Target, the bacterial iron-binding protein IscA: MQGTTLPVQITERAVARIKQLLARRGKPDAYLRIGVRAGGCSGLEYVMQPEDAPRPNDLQFEHEGLRILIDPKSARILQGTTIDYTGELIGSGFRFHNPNAKRQCGCGTSFSL

Starting binder, a nanobody: QVQLVESGGGLVQAGGSLRLSCAASGRTSSLQTMGWFRQAQGKEREFVATIILALGTTYYTNSVKGRFTISRDDATNTVYLQMNSLKPEDTAIYYCAAALIIRSRRPGEEKYYDYWGQGTQVTVSS

A model of the two together, with the target as the first chain:
């Protein structure tokens, strides 16, 4: 079986950084929400934040030791998106790239870790 | 608790078709995936297909791609396996399985499935 069941690709660097940030907050076992919401220059904003529990109808994934929550609508929008950690000084240092998006805007990423 | 009940197995000639059903009952709201495994006599149980219930996304083992289709009925918590172009090598007991978490890698490993049906026999004669 090639590829993964996760609708997004999260690089090893991104996984490592996410775990580090959760541990710093004293929440190493928190769920990680990955999603989209209205906002930003393209009309959609990427969201990545810790959560204590699933919401109704969340998709629940285990990926490389992370427990990830994605609502089904966000999963369809995010399909094929890569999440990387580049260490850029502007913003969170994470980069979202969706090869299927008509427009991509880095300014619309919401990150609260 | 979740119970899974398979149906639709039987005897069919090579080249024929069968449709398996798996009805889930009990506390089904927590289920994330449902799928099918099979076990031929003398062999280990192997992955056939799985579906992510909320998305409808499907995954298949290579030997059945293009011939088998997994699908679901949202209203009844029932998952189907449409098996076309059947071969004698498809002869096995087919098990329905369900999971509470979607594993990003190797979703076909049976240890990741929390609930299992009793199985239904499919026999493909040459």
């Amino acid at each position: 079986m090639q590829g993964t069941t996760l609708p997004v690709q999260i690089t090893e660097r991104a996984v490592a950084r996410i775990k580090q940030l959760l541990a710093r907050r004293g929440k190493p076992d928190a769920y990680l929400r990955i999603g989209v919401r209205a906002g930003g220059c393209s009309g959609l904003e990427y969201v990545m934040q810790p959560e204590d529990a699933p919401r109704p109808n969340d998709l629940q994934f285990e990926h490389e030791g992370l427990r990830i929550l994605i609502d089904p609508k966000s999963a369809r929008i995010l399909q094929g998106t890569t999440i990387d950690y580049t260490g850029e000084l502007i913003g969170s240092g994470f980069r979202f790239h969706n090869p299927n998006a008509k427009r991509q805007c880095g300014c619309g990423t919401s990150f609260s870790l | 608790q979740v119970q899974l009940v398979e149906s639709g197995g039987g005897l069919v000639q090579a080249g024929g078709s069968l449709r398996l059903s798996c009805a889930a009952s009990g506390r089904t709201s927590s289920l994330q995936t449902m799928g099918w495994f099979r076990q031929a006599q003398g062999k280990e149980r192997e992955f056939v297909a799985t579906i992510i219930l909320a998305l409808g996304t499907t995954y298949y083992t290579n030997s059945v791609k293009g011939r088998f289709t997994i699908s679901r009925d949202d209203a009844t918590n029932t998952v189907y396996l449409q098996m076309n172009s059947l071969k004698p090598e498809d002869t096995a007991i087919y098990y329905c399985a369900a999971a509470l978490i979607i594993r990003s890698r190797r979703p076909g490993e049976e240890k990741y499935y929390d609930y299992w049906g009793q199985g239904t026999q499919v026999t493909v004669s040459s």

The site comprises the target's N-terminal tail, a stretch from Asp58 to Glu64 that is mostly strand, and a nearby helix. The binder meets it mainly through its three variable loops, CDR1 to CDR3. Numbering runs sequentially along each chain rather than following an antibody scheme. All structures and effects on binding are computational predictions, not measurements.

## Candidate 1

Two CDR3 mutations come first: isoleucine 102 to leucine and serine 104 to arginine. Ile102 packs against target Thr5, Leu59 and Phe61 and pairs its backbone with Gln60 and Glu62. Ser104 hydrogen-bonds to target Thr5, Glu62 and His63. The predicted effect is strongly unfavorable, and no reliable pose emerges. Arginine may crowd the strand pairing, though either mutation could be responsible.

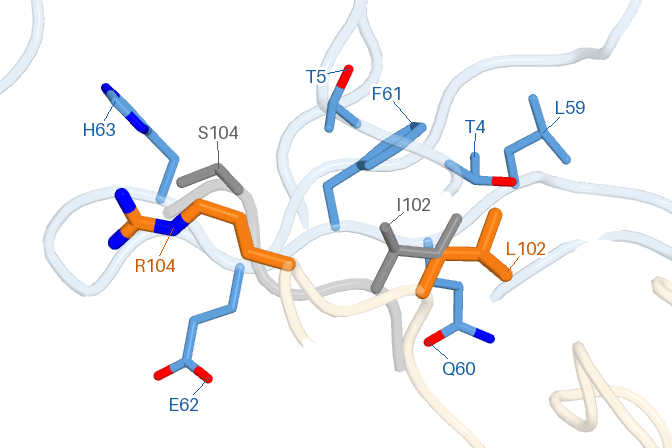
Positions 102 and 104 near target Thr5 and Leu59 to His63, with old side chains gray, new ones orange and the target blue. Throughout, dashed lines are the polar contacts of just the one model drawn; the text goes by what most predictions agree on, which may be fewer bonds.

## Candidate 2

This candidate changes glutamine 32 to tyrosine and isoleucine 101 to methionine. Gln32, in CDR1, hydrogen-bonds to the target backbone at Asp58 and Gln60, while Ile101 rests on Phe61 and Glu62. Versus the current lead, still the starting design, it is predicted to bind far worse. Its placement is uncertain. Tyrosine may be unable to replace the amide's bonds, but the two effects cannot be separated.

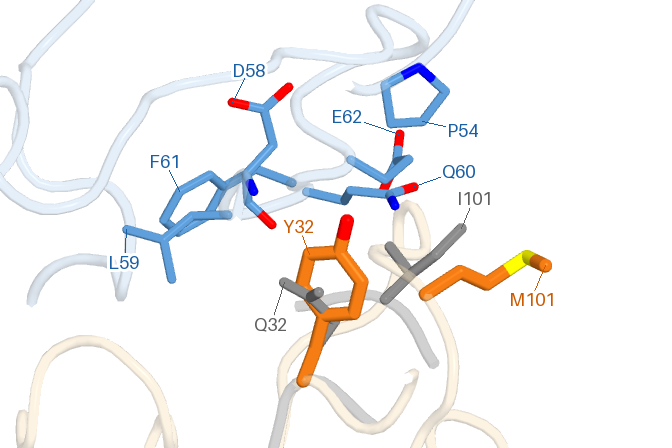
Tyr32 and Met101 overlaid on the earlier pose, near target Asp58 to Glu62.

## Candidate 3

Next come threonine 33 to serine and arginine 105 to proline. Thr33 has no steady target contact, and Arg105 forms a salt bridge with target Glu64. The predicted outcome is an improvement, making this the current lead.

Ser33 also makes no lasting contact. Pro105 gives up the salt bridge, packs against target Thr4 and bonds through its backbone to Thr5. Binder Tyr59 gains packing and a hydrogen bond at Thr4, while Ser104 loses two bonds and Pro107 leaves target Met1. Proline may stiffen CDR3 in a shape that suits the tail, although Ser33 could contribute.

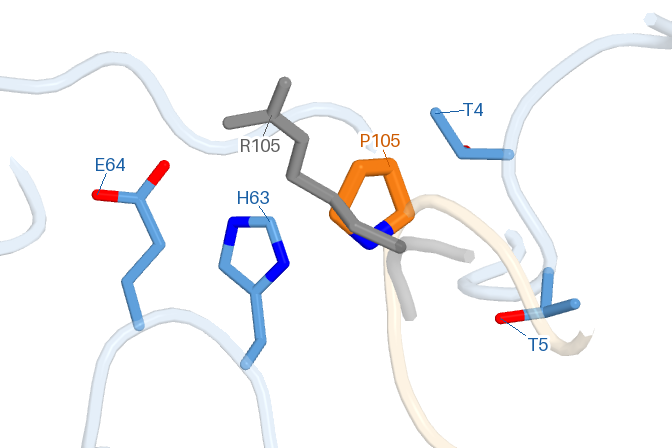
Arginine 105 to proline, near target Thr4, Thr5, His63 and Glu64.

## Candidate 4

Glutamate 110 to serine alters a CDR3 residue with no steady hold on the target. Its predicted effect is favorable, and the mutation is carried forward. Serine makes no regular contact either, so the contacts leave the gain unexplained.

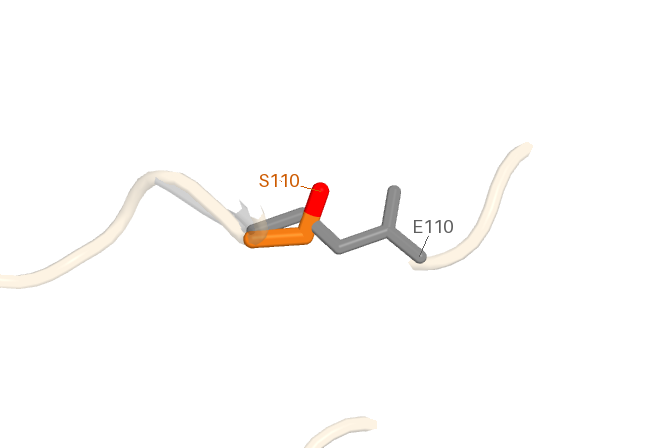
Glutamate 110 to serine, with no target residue close enough to draw.

## Candidate 5

Arginine 106 to serine removes a CDR3 side chain that hydrogen-bonds to the backbone of target Gly3. Compared with the current lead, this candidate is expected to bind better, and it takes over. Ser106 only grazes target Thr5. Perhaps immobilizing a long arginine costs more than its bond returns, but the contacts offer no clear reason.

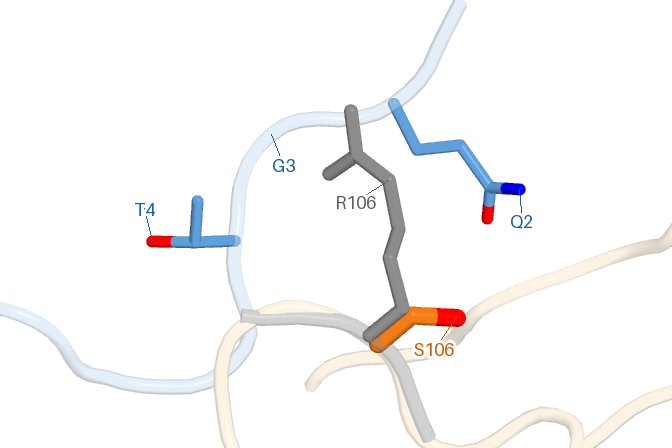
Arginine 106 to serine, beside target Gln2, Gly3 and Thr4.

## Candidate 6

The mutation is proline 105 to asparagine, where proline engages target Thr4 and Thr5. The computed outcome is a steep decline. Asn105 hydrogen-bonds to target Thr4 and Glu64, and Ser104 regains bonding to Thr5, but binder Tyr59 loses Gln2 and Thr4. The new polar contacts apparently cannot replace the tail arrangement that proline supports.

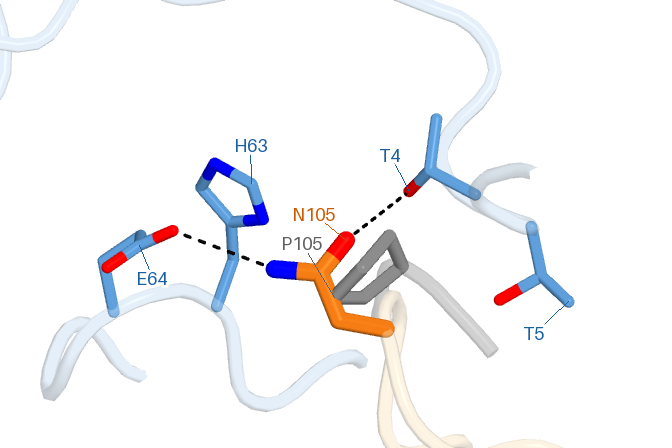
Proline 105 to asparagine, near target Thr4, Thr5 and Glu64.

## Candidate 7

Tyrosine 59 to alanine removes a CDR2 ring that lies against target Gln2, Thr4 and Thr5 and hydrogen-bonds to the Thr4 backbone. The predicted effect is highly unfavorable. Ala59 merely brushes Gln2, and the tail loses its backbone bonds with binder Tyr60 and Pro105. The ring probably holds the tail where these neighbors can reach it.

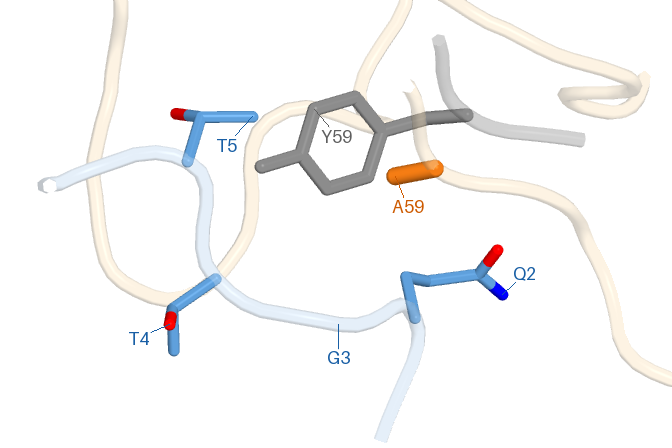
Tyrosine 59 to alanine, beside target Gln2 to Thr5.

## Candidate 8

Tyrosine 59 to arginine puts a long, charged side chain against the same tail. Relative to the current lead, predicted binding is much worse. Arg59 touches target Gly3 and Thr5 and bonds to the Gly3 backbone, but the Thr4 contacts and binder Tyr60's bond to Gln2 disappear. Length and hydrogen bonding seem poor substitutes for a rigid ring.

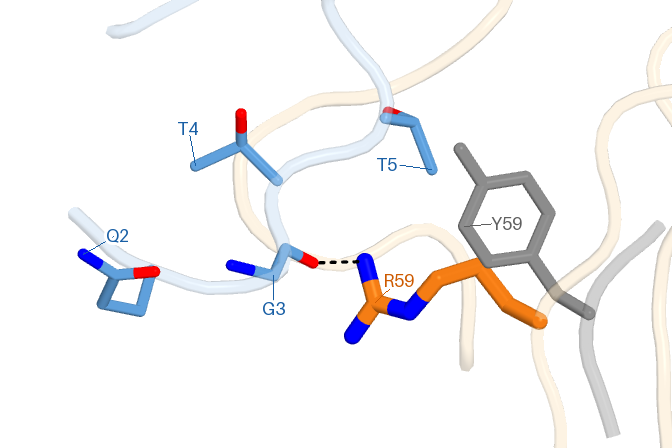
Tyrosine 59 to arginine, beside target Gln2 to Thr5.

## Candidate 9

Tyrosine 59 to leucine accompanies isoleucine 102 to valine. Tyr59 supports the tail, and Ile102 now packs against target Thr5 and Phe61. The modelled outcome is a large decline. Val102 keeps that packing and the strand pairing. Binder Leu59 touches much of the tail but makes no bond to Thr4, and Tyr60 again loses target Gln2. This casts suspicion on the leucine without clearing the valine.

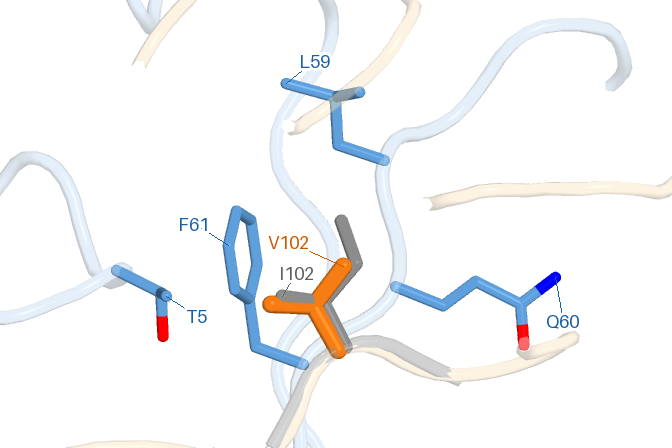
Isoleucine 102 to valine, near target Thr5, Leu59, Gln60 and Phe61.

## Candidate 10

The mutations are leucine 55 to phenylalanine and serine 104 to alanine. Leu55, in CDR2, nestles among target Leu59, Pro72, Ala75 and Arg76, while Ser104 bonds to Glu62 and His63. The effect is predicted to be very unfavorable, with no dependable pose. The ring may crowd the helix, alanine lacks serine's hydroxyl, and either could matter.

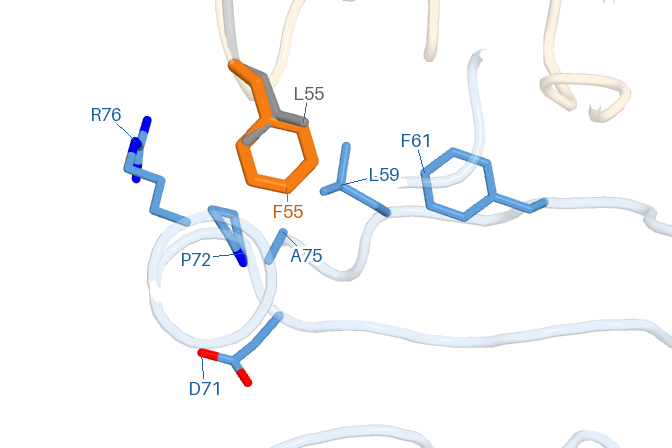
Leucine 55 to phenylalanine overlaid on the earlier pose, near target Leu59, Pro72, Ala75 and Arg76.

## Candidate 11

Arginine 103 to glycine strips away a CDR3 side chain that packs against target Glu62 and forms a salt bridge with it. Against the current lead, the candidate is expected to bind far worse, and it cannot be placed with confidence. Glycine removes the charge pairing and probably loosens the backbone in the middle of the strand-binding segment.

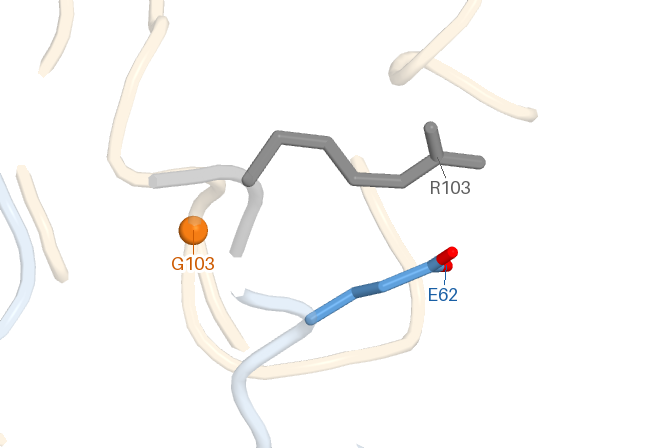
Arginine 103 to glycine overlaid on the earlier pose, beside target Glu62.

## Candidate 12

Leucine 55 to tyrosine is paired with isoleucine 102 to leucine. The old residues meet the target's helix and strand, respectively. The predicted result is a sharp decline, without a settled pose. Tyrosine may be too bulky, and leucine lacks the beta branching that favors an extended backbone, but neither is tested alone.

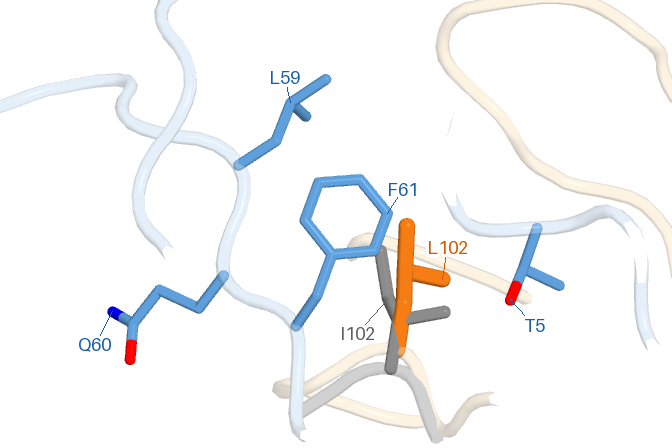
Isoleucine 102 to leucine, near target Thr5, Leu59, Gln60 and Phe61.

## Candidate 13

Here the mutations are tyrosine 59 to glutamate and isoleucine 101 to tyrosine. Tyr59 lies along the tail, and Ile101 touches target Phe61. The computed effect is strongly unfavorable, leaving the pose unresolved. Losing the ring at 59 could suffice, given the earlier substitutions, so little can be concluded about position 101.

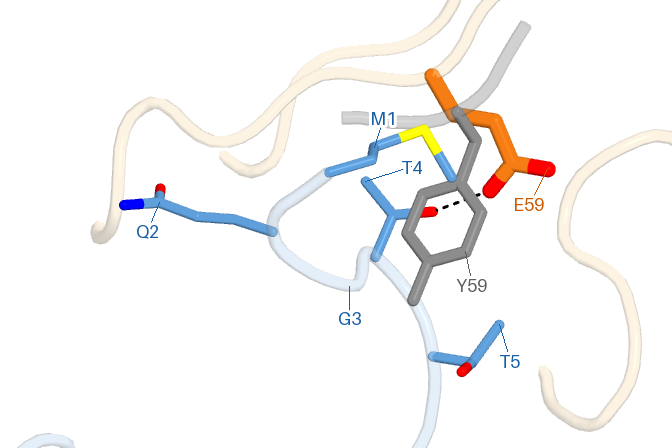
Tyrosine 59 to glutamate, beside target Met1 to Thr5.

## Candidate 14

Serine 104 to leucine is tried alone, replacing the residue that pairs with target Glu62 and both packs against and bonds to His63. Versus the current lead, predicted binding is far worse, and no credible pose is found. This isolates position 104, which seems to need small size, a hydroxyl or both.

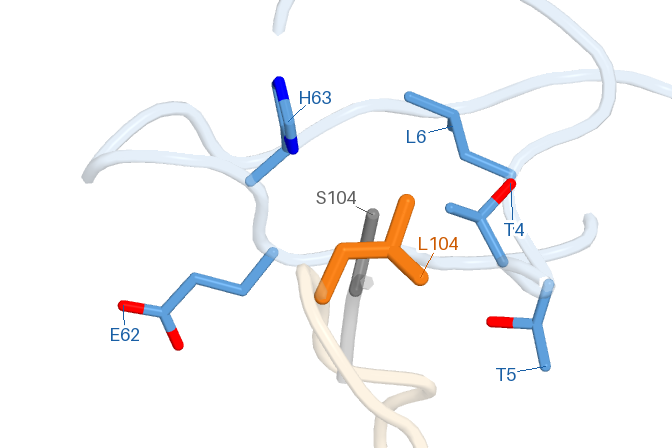
Serine 104 to leucine, near target Thr5, Leu6, Glu62 and His63.

## Candidate 15

Isoleucine 102 to threonine joins serine 104 to leucine, altering two residues that pair with the target strand. The predicted outcome is a large decline, again with uncertain placement. Threonine keeps the branching while adding polarity beside target Phe61, but Leu104 alone is enough to account for the result.

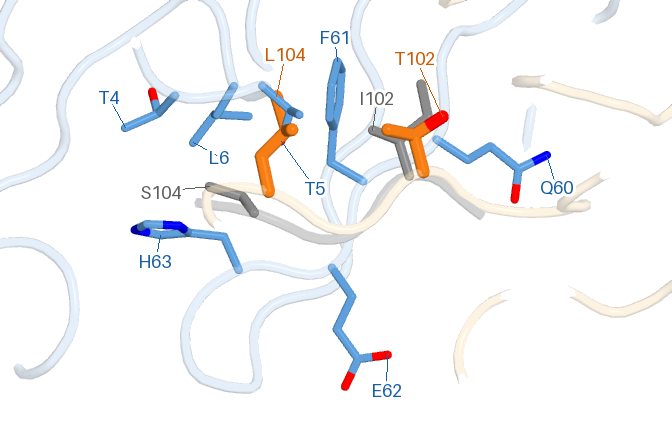
Thr102 and Leu104 overlaid on the earlier pose, near target Thr5 and Gln60 to His63.

## Candidate 16

This candidate combines glutamine 32 to valine with serine 104 to glutamine. The old residues bond to opposite ends of the target strand. The modelled effect is very unfavorable, and no trustworthy pose results. Valine's side chain cannot hydrogen-bond, and glutamine, though polar, may be too long at 104. Their shares are unknown.

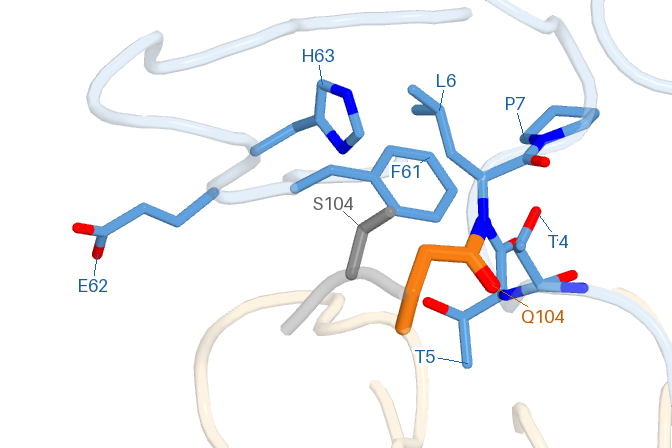
Serine 104 to glutamine overlaid on the earlier pose, near target Thr5, Leu6, Glu62 and His63.

## Candidate 17

Glutamine 32 to threonine shortens the side chain that reaches the target backbone at Asp58 and Gln60. Compared with the current lead, it is predicted to bind much worse. Thr32 keeps the Gln60 bond and packs against target Leu59 but misses Asp58, while binder Ala54 and Leu55 lose packing on Leu59 and Arg76, respectively. Glutamine's reach and amide probably allow it to bridge both backbone sites.

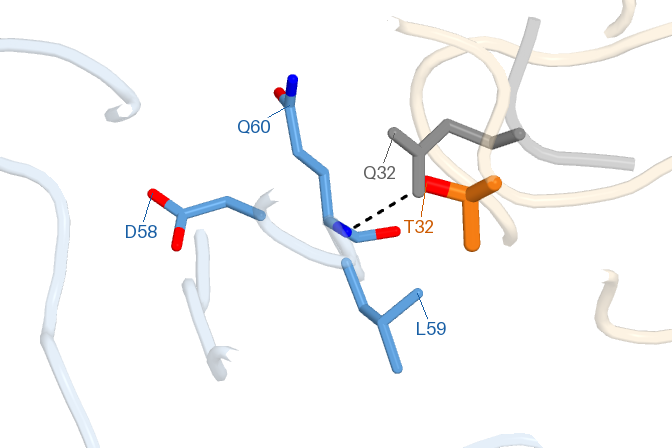
Glutamine 32 to threonine, beside target Asp58, Leu59 and Gln60.

## Candidate 18

The mutation is isoleucine 52 to serine, at a CDR2 residue that only skims target Thr5 and Leu59. The computed outcome is a steep decline, with no reliable pose. Such light contacts do not explain the loss, though isoleucine may brace the binder's own loops.

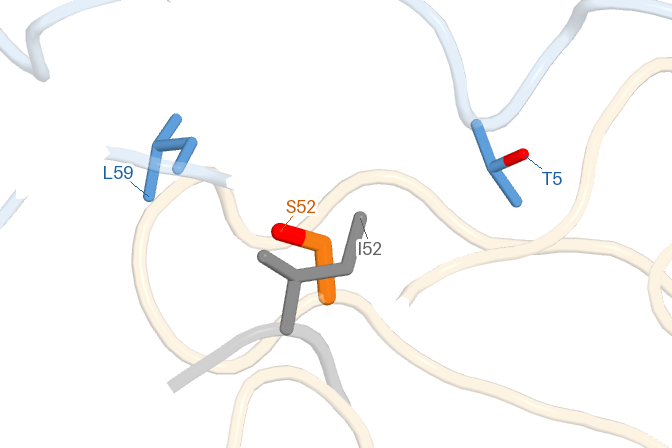
Isoleucine 52 to serine, near target Thr5 and Leu59.

## What the target favors

The best design is candidate 5, which carries Ser33, Pro105, Ser106 and Ser110. It has a confidently modelled interface and is predicted to bind far better than the start.

Its sequence: QVQLVESGGGLVQAGGSLRLSCAASGRTSSLQSMGWFRQAQGKEREFVATIILALGTTYYTNSVKGRFTISRDDATNTVYLQMNSLKPEDTAIYYCAAALIIRSPSPGESKYYDYWGQGTQVTVSS

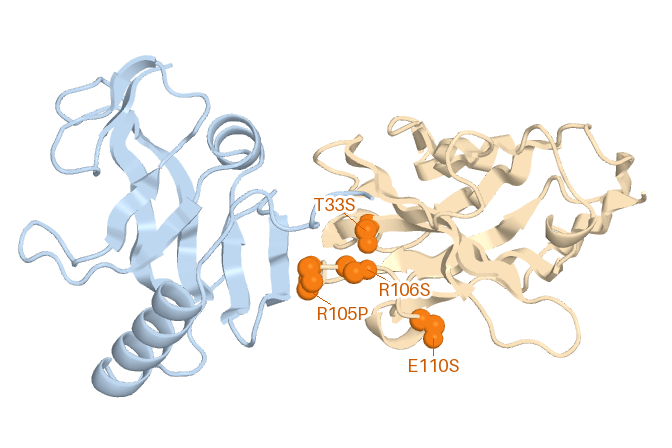
The final complex, with the target pale blue, the binder pale orange and the mutated side chains as orange spheres.

Along the target strand, the predictions favor CDR3 backbone pairing with Gln60 and Glu62. The binder supports this with branched hydrophobic residues at 101 and 102 against Phe61, arginine at 103 opposite Glu62, and a small serine at 104 beside His63. Binder Gln32 secures the strand's other end, and Leu55 covers the helix. At the tail, the predictions favor tyrosine at 59 and proline at 105, with serine preferred to the original charged residues at 106 and 110.

They argue against removing the ring at 59 or the charge at 103, shortening Gln32, enlarging Ser104, or making Ile52 small and polar. Aromatic residues at 55 and substitutions at 101 and 102 appear only in paired mutations, so the case for keeping the original residues there is less certain.